A single tryptophan stands out on this target's surface, and much of the binder is arranged around it. The target is the RNA polymerase subunit sigma-70 from Sphingobacteriaceae, possibly only one domain of it. Sigma factors guide bacterial RNA polymerase to its promoters.

Target sequence: MEITDQILLNDLKNGKKTAYEQVFKKYYKPLALKAYMMLEDEMEAEDLVQNLFISMWQKSHYHSVNSSLKAYLFRAVHNQCLMALRTRKVTQQKMDEYTERINLEEDIEQSEQTGSENTINLALNELPAQRQKAFKLVYMENKKYQDAANEMGLSVNSIKTHLKLAVKMLQEKLITFR

The starting binder is a 76-residue minibinder.

Starting binder sequence: DKKKGVELYFRTLRVIFYYEPIGLKDLNLEDYADEFASEIEEYEESQKDSDDPEIKEIIALAKALLKRLQELAAAQ

The tryptophan is Trp57 of the target. In the starting model, Val6, Tyr9 and Phe10 from the binder's helix 1 lie against it, joined by Ile58 and Leu61 from helix 3. Phe10 also reaches the target's Tyr20, Phe24, Phe53 and Ile54, so this is a largely greasy, aromatic pocket. Beside it the target turns acidic at Glu46 and Asp47, where the binder's Arg14 forms salt bridges. Basic residues lie on other sides: the target's Lys17 pairs with the binder's Glu54, and Lys144 and Lys160 sit near the far end of helix 1 and the loop that follows it.

Both the structures and the outcomes below are computed at the binding interface, not measured in a laboratory. Each round tests one mutation on the template, meaning the best design so far, and a mutation joins the template only if it is predicted to improve on it.

### Round 1: Leu24Glu

Leu24 sits in the binder's loop just after helix 1. In the template it has no lasting contact with the target, so the mutation replaces an unengaged greasy side chain with a negatively charged one.

The modeled complex suggests that Leu24Glu, versus the running best, tightens binding to the target by a large margin. It joins the template.

Glu24 makes no steady contact either. Nearby, the binder's Glu20 now rests on the target's Lys144, while Ile22 gives up its contacts with Glu42 and Glu46. These shifts don't explain so large a gain; a charged side chain may simply suit an exposed loop better than leucine does.

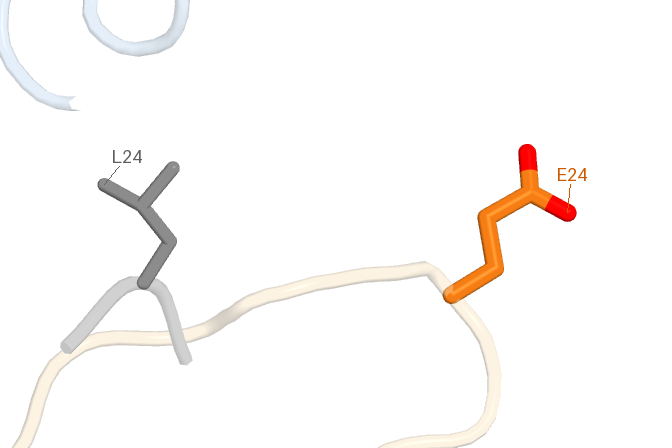
Close-up of Leu24Glu, old side chain in gray and new one in orange; target residues are drawn in blue in such views, but none is close enough to appear here. These views use one predicted model apiece and draw its polar contacts as dashes; the discussion ignores those that don't recur across predictions.

### Round 2: Phe17Tyr

Phe17 lies on helix 1 of the binder, against the target's Glu21, Phe24 and Lys25. Tyrosine keeps the aromatic ring and adds a hydroxyl.

The Phe17Tyr mutation spares predicted affinity for the target, leaving it about level. The template stays as it is.

Tyr17 gains a hydrogen bond to Glu21 and still touches Glu21 and Lys25, but its contact with Phe24 is gone. The new polar contact probably offsets the lost greasy one.

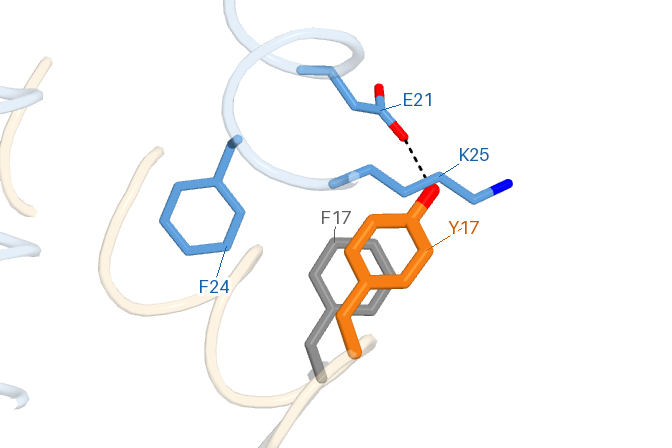
Close-up of Phe17Tyr beside the target's Glu21, Phe24 and Lys25.

### Round 3: Pro21Glu

Pro21 is near the end of helix 1 and has no steady contact with the target in the template. The mutation puts a flexible, negatively charged side chain in its place.

With this change made to the binder, the predicted outcome for binding is an improvement. Pro21Glu is carried forward alongside Leu24Glu.

Glu21 of the binder comes only within light reach of the target's Lys144. Their opposite charges may help a little. Arg14 also shifts: it drops its salt bridge with Glu46 and its hydrogen bond to Tyr28, bonds instead to the backbone of Glu46, and rests on Gln50. Phe17 gains contact with Tyr28.

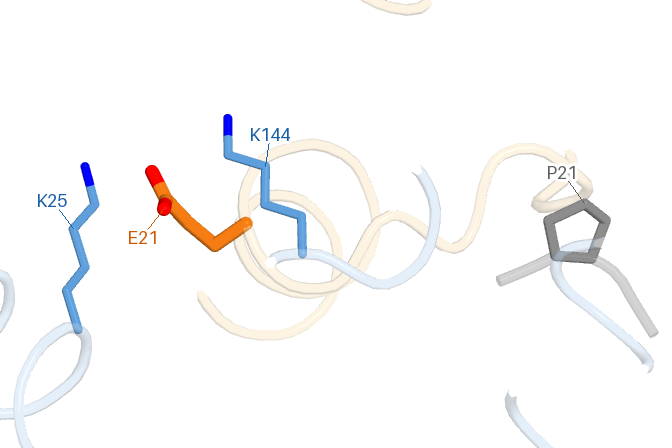
Close-up of Pro21Glu with the target's Lys25 and Lys144.

### Round 4: Ile22His

Ile22, at the end of helix 1, lies against the target's Lys29 and Tyr145, and its backbone pairs with that of Tyr145. Histidine is polar and carries a ring.

Ile22His — predicted call: much worse. The template is unchanged.

The binder settles into a different pose. His22 hydrogen-bonds to Lys29 and Glu42 and stays against Lys29, but both links to Tyr145 disappear. The new polar contacts apparently don't make up for the lost greasy side chain.

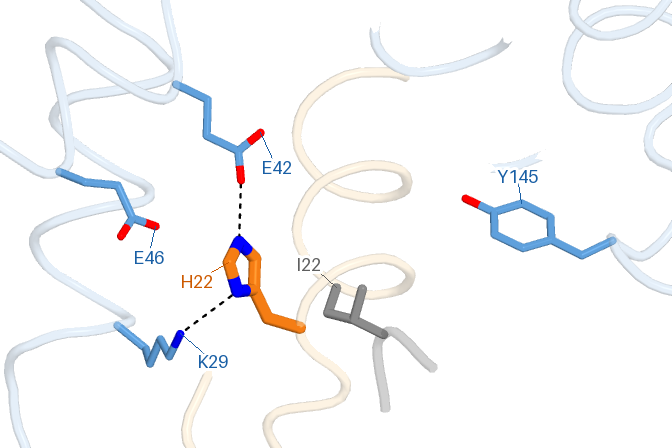
Close-up of Ile22His near the target's Lys29, Glu42, Glu46 and Tyr145.

### Round 5: Tyr18Lys

Tyr18 is on helix 1, where it both touches and hydrogen-bonds to the target's Tyr28 and Glu46. Lysine gives up the ring for a long chain with a positive charge.

Status of Tyr18Lys: predicted affinity improved over the running best. The mutation enters the template, which now carries Lys18 together with the binder's own Glu21 and Glu24.

Lys18 makes a salt bridge with the target's Glu46, and the contacts with Tyr28 are lost. Arg14 returns to its own salt bridge with Glu46 and its hydrogen bond to Tyr28. A positive charge facing this acidic patch is the likely benefit.

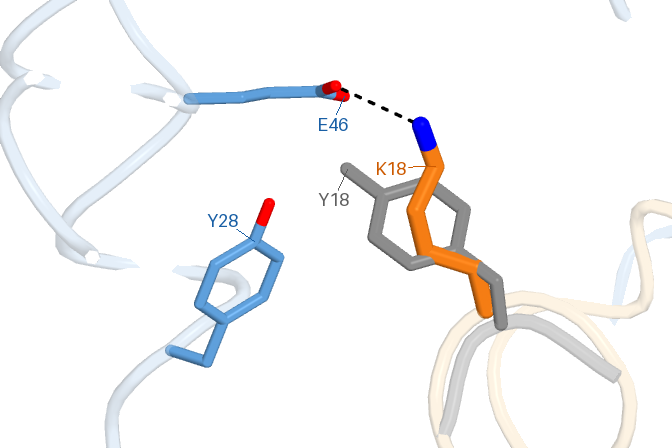
Close-up of Tyr18Lys beside the target's Tyr28 and Glu46.

### Round 6: Val6Leu

Val6, early in helix 1, rests on the target's Ile54 and Trp57. Leucine is equally greasy but slightly larger.

Basically, Val6Leu pushes predicted binding downward. The template keeps valine.

Leu6 holds both contacts and adds Gln58. Elsewhere, Arg14 loses its salt bridge with Glu46 and its hydrogen bond to Tyr28, bonding to the backbone of Glu46 instead. The extra bulk may fit less comfortably here, even though it touches more of the target.

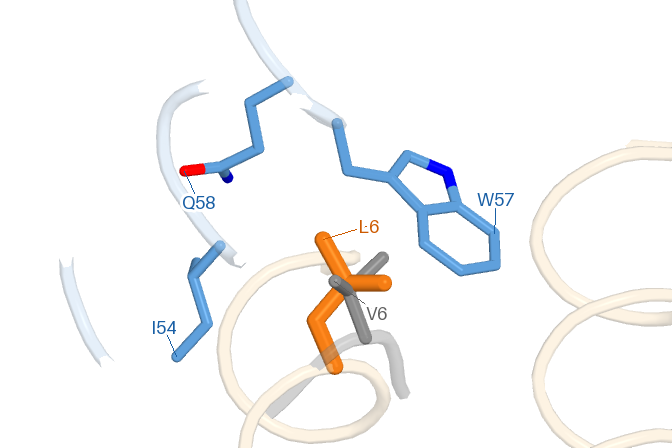
Close-up of Val6Leu against the target's Ile54, Trp57 and Gln58.

### Round 7: Asp26Gln

Asp26 sits in the loop after helix 1 and forms a salt bridge with the target's Lys160. Glutamine is polar but uncharged.

The modeled complex suggests that Asp26Gln, versus the running best, loosens binding to the target. Aspartate stays.

Gln26 has no steady contact with the target. Glu24 also leaves Tyr145, while Ile22 gains contact with Lys29. Losing the negative charge opposite Lys160 is the most likely cost.

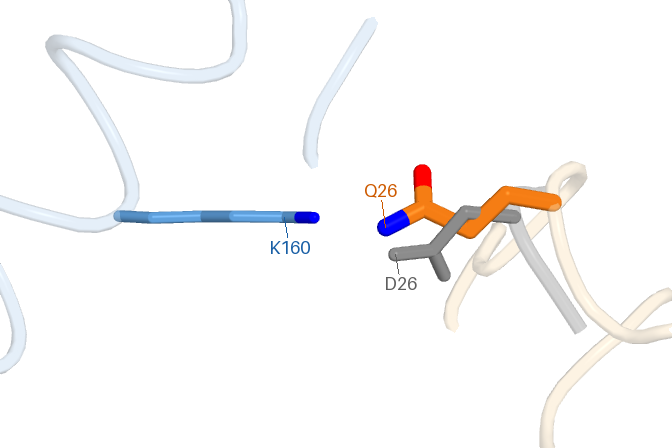
Close-up of Asp26Gln near the target's Lys160.

### Round 8: Arg14Glu

Arg14, in the middle of helix 1, is among the binder's busiest residues. It forms salt bridges with the target's Glu46 and Asp47, hydrogen-bonds to Tyr28 and Gln50, and lies against Phe24, Tyr28 and Glu46. The mutation reverses its charge.

Arg14Glu severely compromises predicted affinity for the target. The template keeps arginine.

The model no longer settles on a trustworthy placement, so there are no new contacts to read. Setting a negative charge against two acidic residues probably replaces attraction with repulsion.

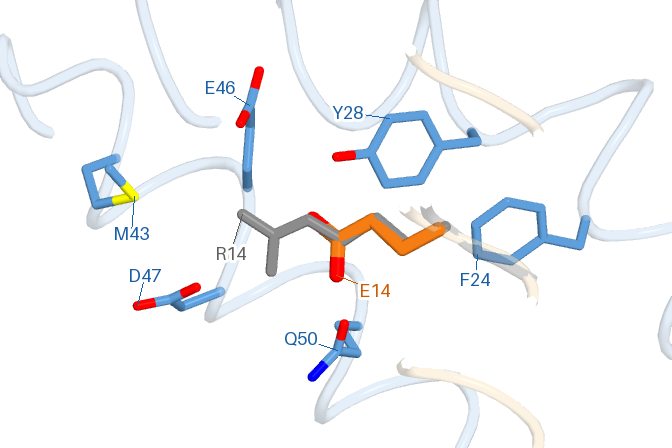
Close-up of Arg14Glu, laid onto the earlier pose, with the target's Phe24, Tyr28, Met43, Glu46, Asp47 and Gln50.

### Round 9: Ile22Thr

Position 22 is tested again. In the current template, Ile22 touches the target's Tyr28 and Tyr145 and keeps its backbone pairing with Tyr145. Threonine is smaller and partly polar.

With this change made to the binder, the predicted outcome for binding is a decline. Isoleucine remains.

Thr22 still touches Tyr145 but loses Tyr28 and the backbone pairing. Glu21 of the binder picks up a backbone pairing with Tyr145 and a salt bridge with Lys29, while Glu20 loses its backbone hydrogen bond to Lys144. The smaller, less greasy side chain likely fills this spot less well.

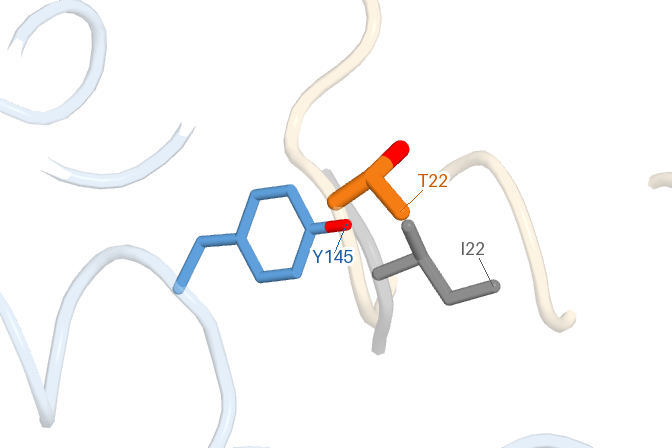
Close-up of Ile22Thr beside the target's Tyr145.

### Round 10: Phe10Met

Phe10 of helix 1 sits among the target's Tyr20, Phe24, Phe53, Ile54 and Trp57. Methionine is greasy and flexible but has no ring.

Phe10Met — predicted call: much worse. Phenylalanine stays in the template.

Met10 keeps Phe24, Phe53 and Ile54 and gains Gln50, but loses Tyr20 and Trp57. Arg14 also gives up its salt bridge with Glu46. An aromatic ring is probably the better match for a pocket this rich in aromatics.

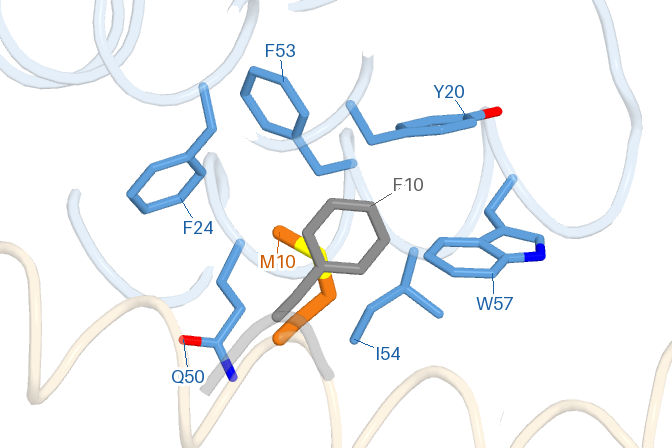
Close-up of Phe10Met among the target's Tyr20, Phe24, Gln50, Phe53, Ile54 and Trp57.

### Round 11: Glu20Pro

Glu20 is near the end of helix 1, where its backbone hydrogen-bonds to the target's Lys144. Proline changes the backbone's freedom as well as the side chain.

Status of Glu20Pro: predicted affinity greatly diminished versus the running best. Glutamate is retained.

Pro20 makes no steady contact. The neighboring Ile22 loses its backbone pairing with Tyr145, and Glu24 moves off Tyr145, though Glu21 of the binder gains a salt bridge with Lys29. Proline's rigidity probably disturbs this stretch of backbone.

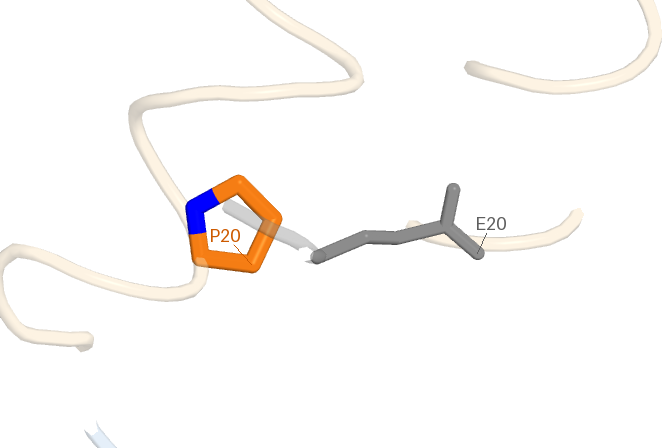
Close-up of Glu20Pro; no target residue is close enough to be drawn.

### Round 12: Arg11Thr

Arg11 is on helix 1 and only grazes the target's Gln50. Threonine is shorter and uncharged.

Basically, Arg11Thr pushes predicted binding sharply downward. The template keeps arginine.

No reliable placement emerges, so there are no contacts to compare. Arg11's slight touch on Gln50 can't account for so large a loss; its positive charge may matter in some way the contacts don't show.

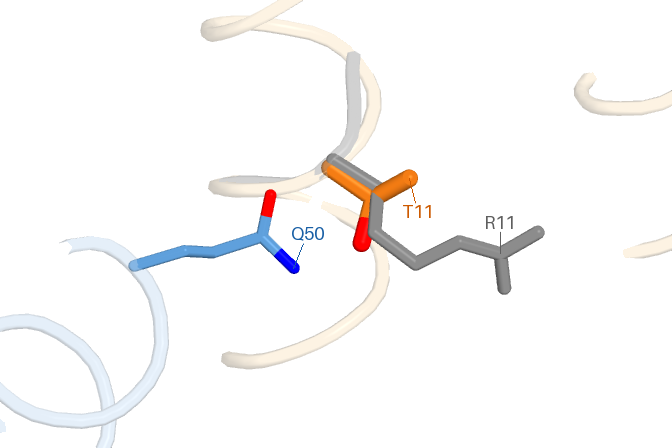
Close-up of Arg11Thr, laid onto the earlier pose, near the target's Gln50.

### Round 13: Arg11Gln

The same arginine, with the same faint contact to the target's Gln50, is now replaced by glutamine, which is longer than threonine but also uncharged.

The modeled complex suggests that Arg11Gln, versus the running best, greatly loosens binding to the target. Arginine stays.

Again the model finds no dependable pose. Since a longer polar side chain fares no better, the missing positive charge remains a plausible cause, though the contacts can't confirm it.

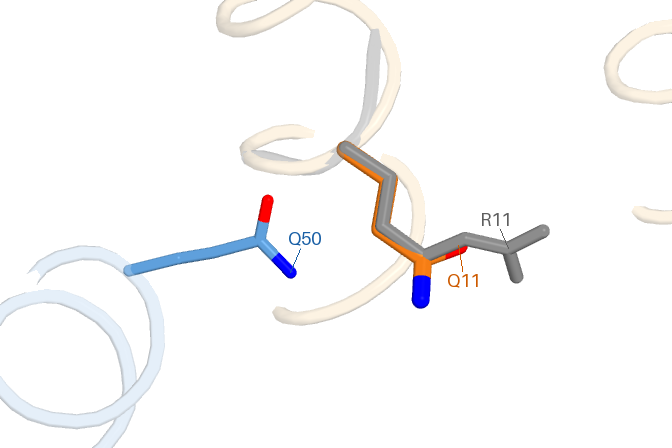
Close-up of Arg11Gln, laid onto the earlier pose, near the target's Gln50.

### Round 14: Tyr9Phe

Tyr9 of helix 1 lies against the target's Trp57. Phenylalanine keeps the ring and removes only the hydroxyl.

The Tyr9Phe mutation compromises predicted affinity for the target. The template keeps tyrosine.

Phe9 still rests on Trp57, and no other contact changes. The contacts therefore leave the decline unexplained; the hydroxyl is the only thing missing, so it presumably has some value here.

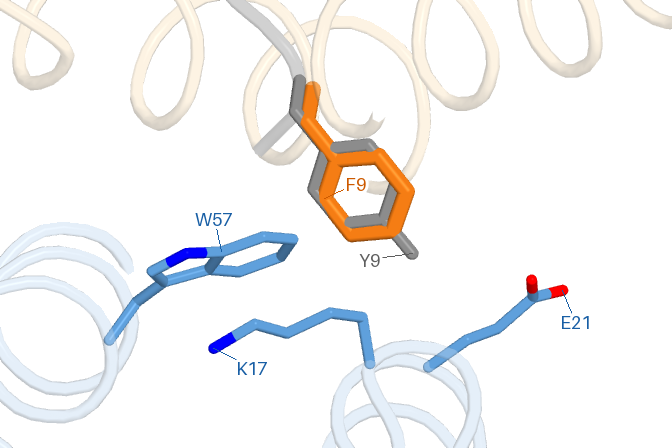
Close-up of Tyr9Phe with the target's Lys17, Glu21 and Trp57.

### Round 15: Ile58Val

Ile58 is on the binder's helix 3 and also rests on the target's Trp57. Valine is slightly smaller, with the same branched, greasy character.

With this change made to the binder, the predicted outcome for binding is essentially no change. The template keeps isoleucine.

Val58 still lies against Trp57. The two side chains are probably alike enough to serve equally well.

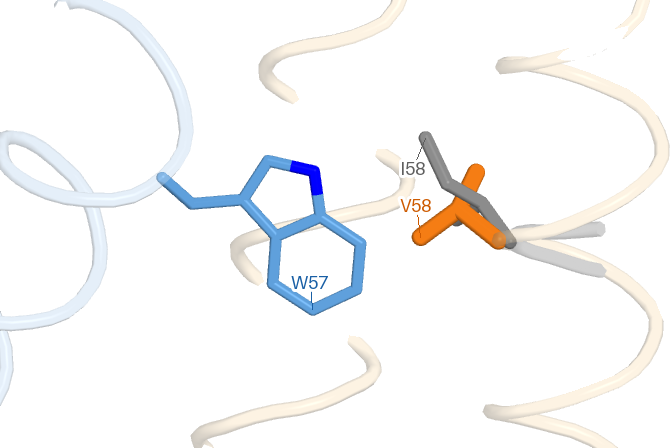
Close-up of Ile58Val against the target's Trp57.

### Round 16: Phe17Tyr

This mutation returns on a changed template, where Phe17 touches the target's Phe24, Lys25 and Tyr28.

Phe17Tyr — predicted call: no real difference. Phenylalanine stays.

Tyr17 keeps all three contacts, and this time gains no hydrogen bond to Glu21. The shared aromatic ring likely does most of the work.

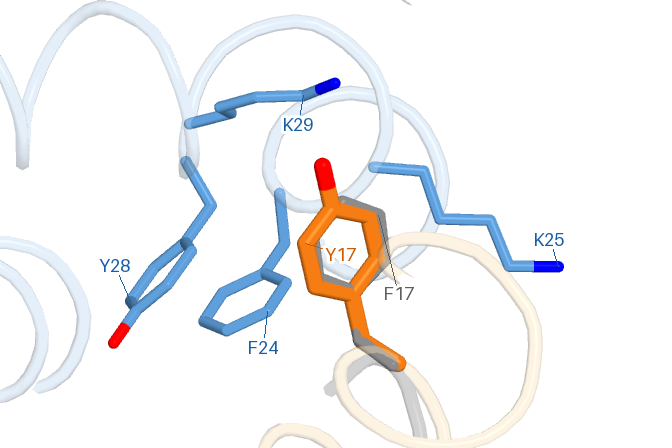
Close-up of Phe17Tyr beside the target's Phe24, Lys25, Tyr28 and Lys29.

### Round 17: Glu24Trp

Glu24, in the loop after helix 1, touches the target's Tyr145 but also sits near Glu46, which has the same charge. Tryptophan removes that like-charge pairing and brings a large aromatic ring.

Status of Glu24Trp: predicted affinity diminished versus the running best. Glutamate stays.

Trp24 still touches Tyr145, while Arg14 trades its hydrogen bond to Tyr28 for one to the backbone of Glu46. A bulky greasy side chain may be a poor fit for this exposed loop, even with an aromatic neighbor.

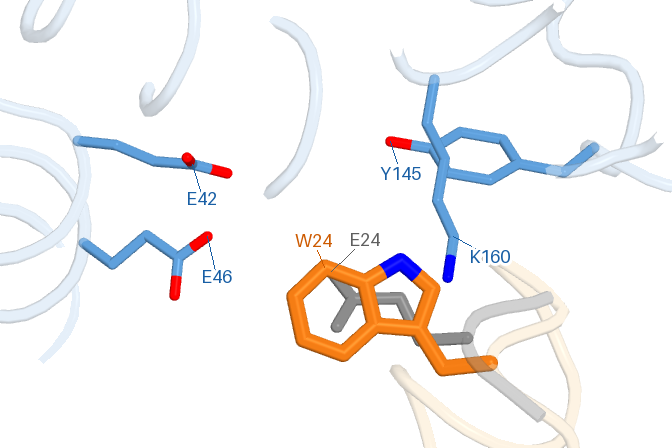
Close-up of Glu24Trp near the target's Glu42, Glu46, Tyr145 and Lys160.

### The best design

The overall best is the template that emerged from round 5, carrying Leu24Glu, Pro21Glu and Tyr18Lys. It is predicted to bind far better than the start, with a confidently modeled interface.

Final binder sequence: DKKKGVELYFRTLRVIFKYEEIGEKDLNLEDYADEFASEIEEYEESQKDSDDPEIKEIIALAKALLKRLQELAAAQ

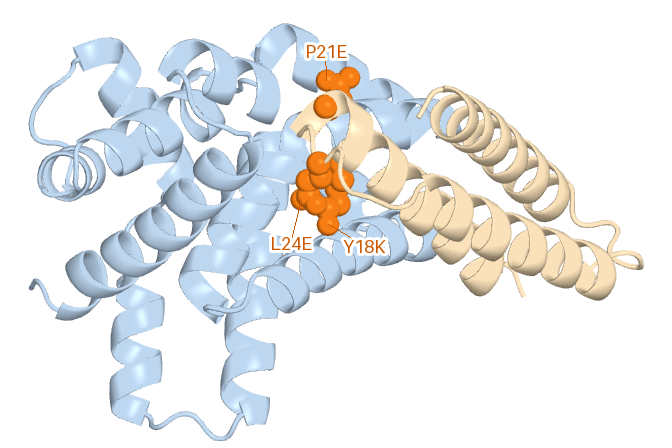
The whole final complex, target in pale blue and binder in pale orange, with the side chains that differ from the start shown as orange spheres.

### What this target wants from a binder

The predictions favor a greasy, aromatic center around the target's Trp57. Position 10 needs phenylalanine rather than methionine, position 9 prefers tyrosine to phenylalanine, and position 6 prefers valine to the larger leucine. Position 58 accepts isoleucine or valine, and position 17 accepts phenylalanine or tyrosine.

Facing the target's Glu46 and Asp47, they favor positive charge: arginine at 14 and lysine at 18. Arginine at 11 also matters, for reasons the contacts don't reveal. Arg14's exact bonds shift in rounds that improve and rounds that decline, so its rearrangements alone are a poor guide.

Around the end of helix 1, they favor isoleucine at 22 to meet Tyr145, and aspartate at 26 to pair with Lys160. Glutamate does better than proline at 21 and better than leucine or tryptophan at 24, though neither gain is well explained by contacts.

What to avoid, by the same predictions, is an acidic residue at 14, an uncharged one at 11, proline at 20, polar replacements at 22, and large greasy side chains at 24.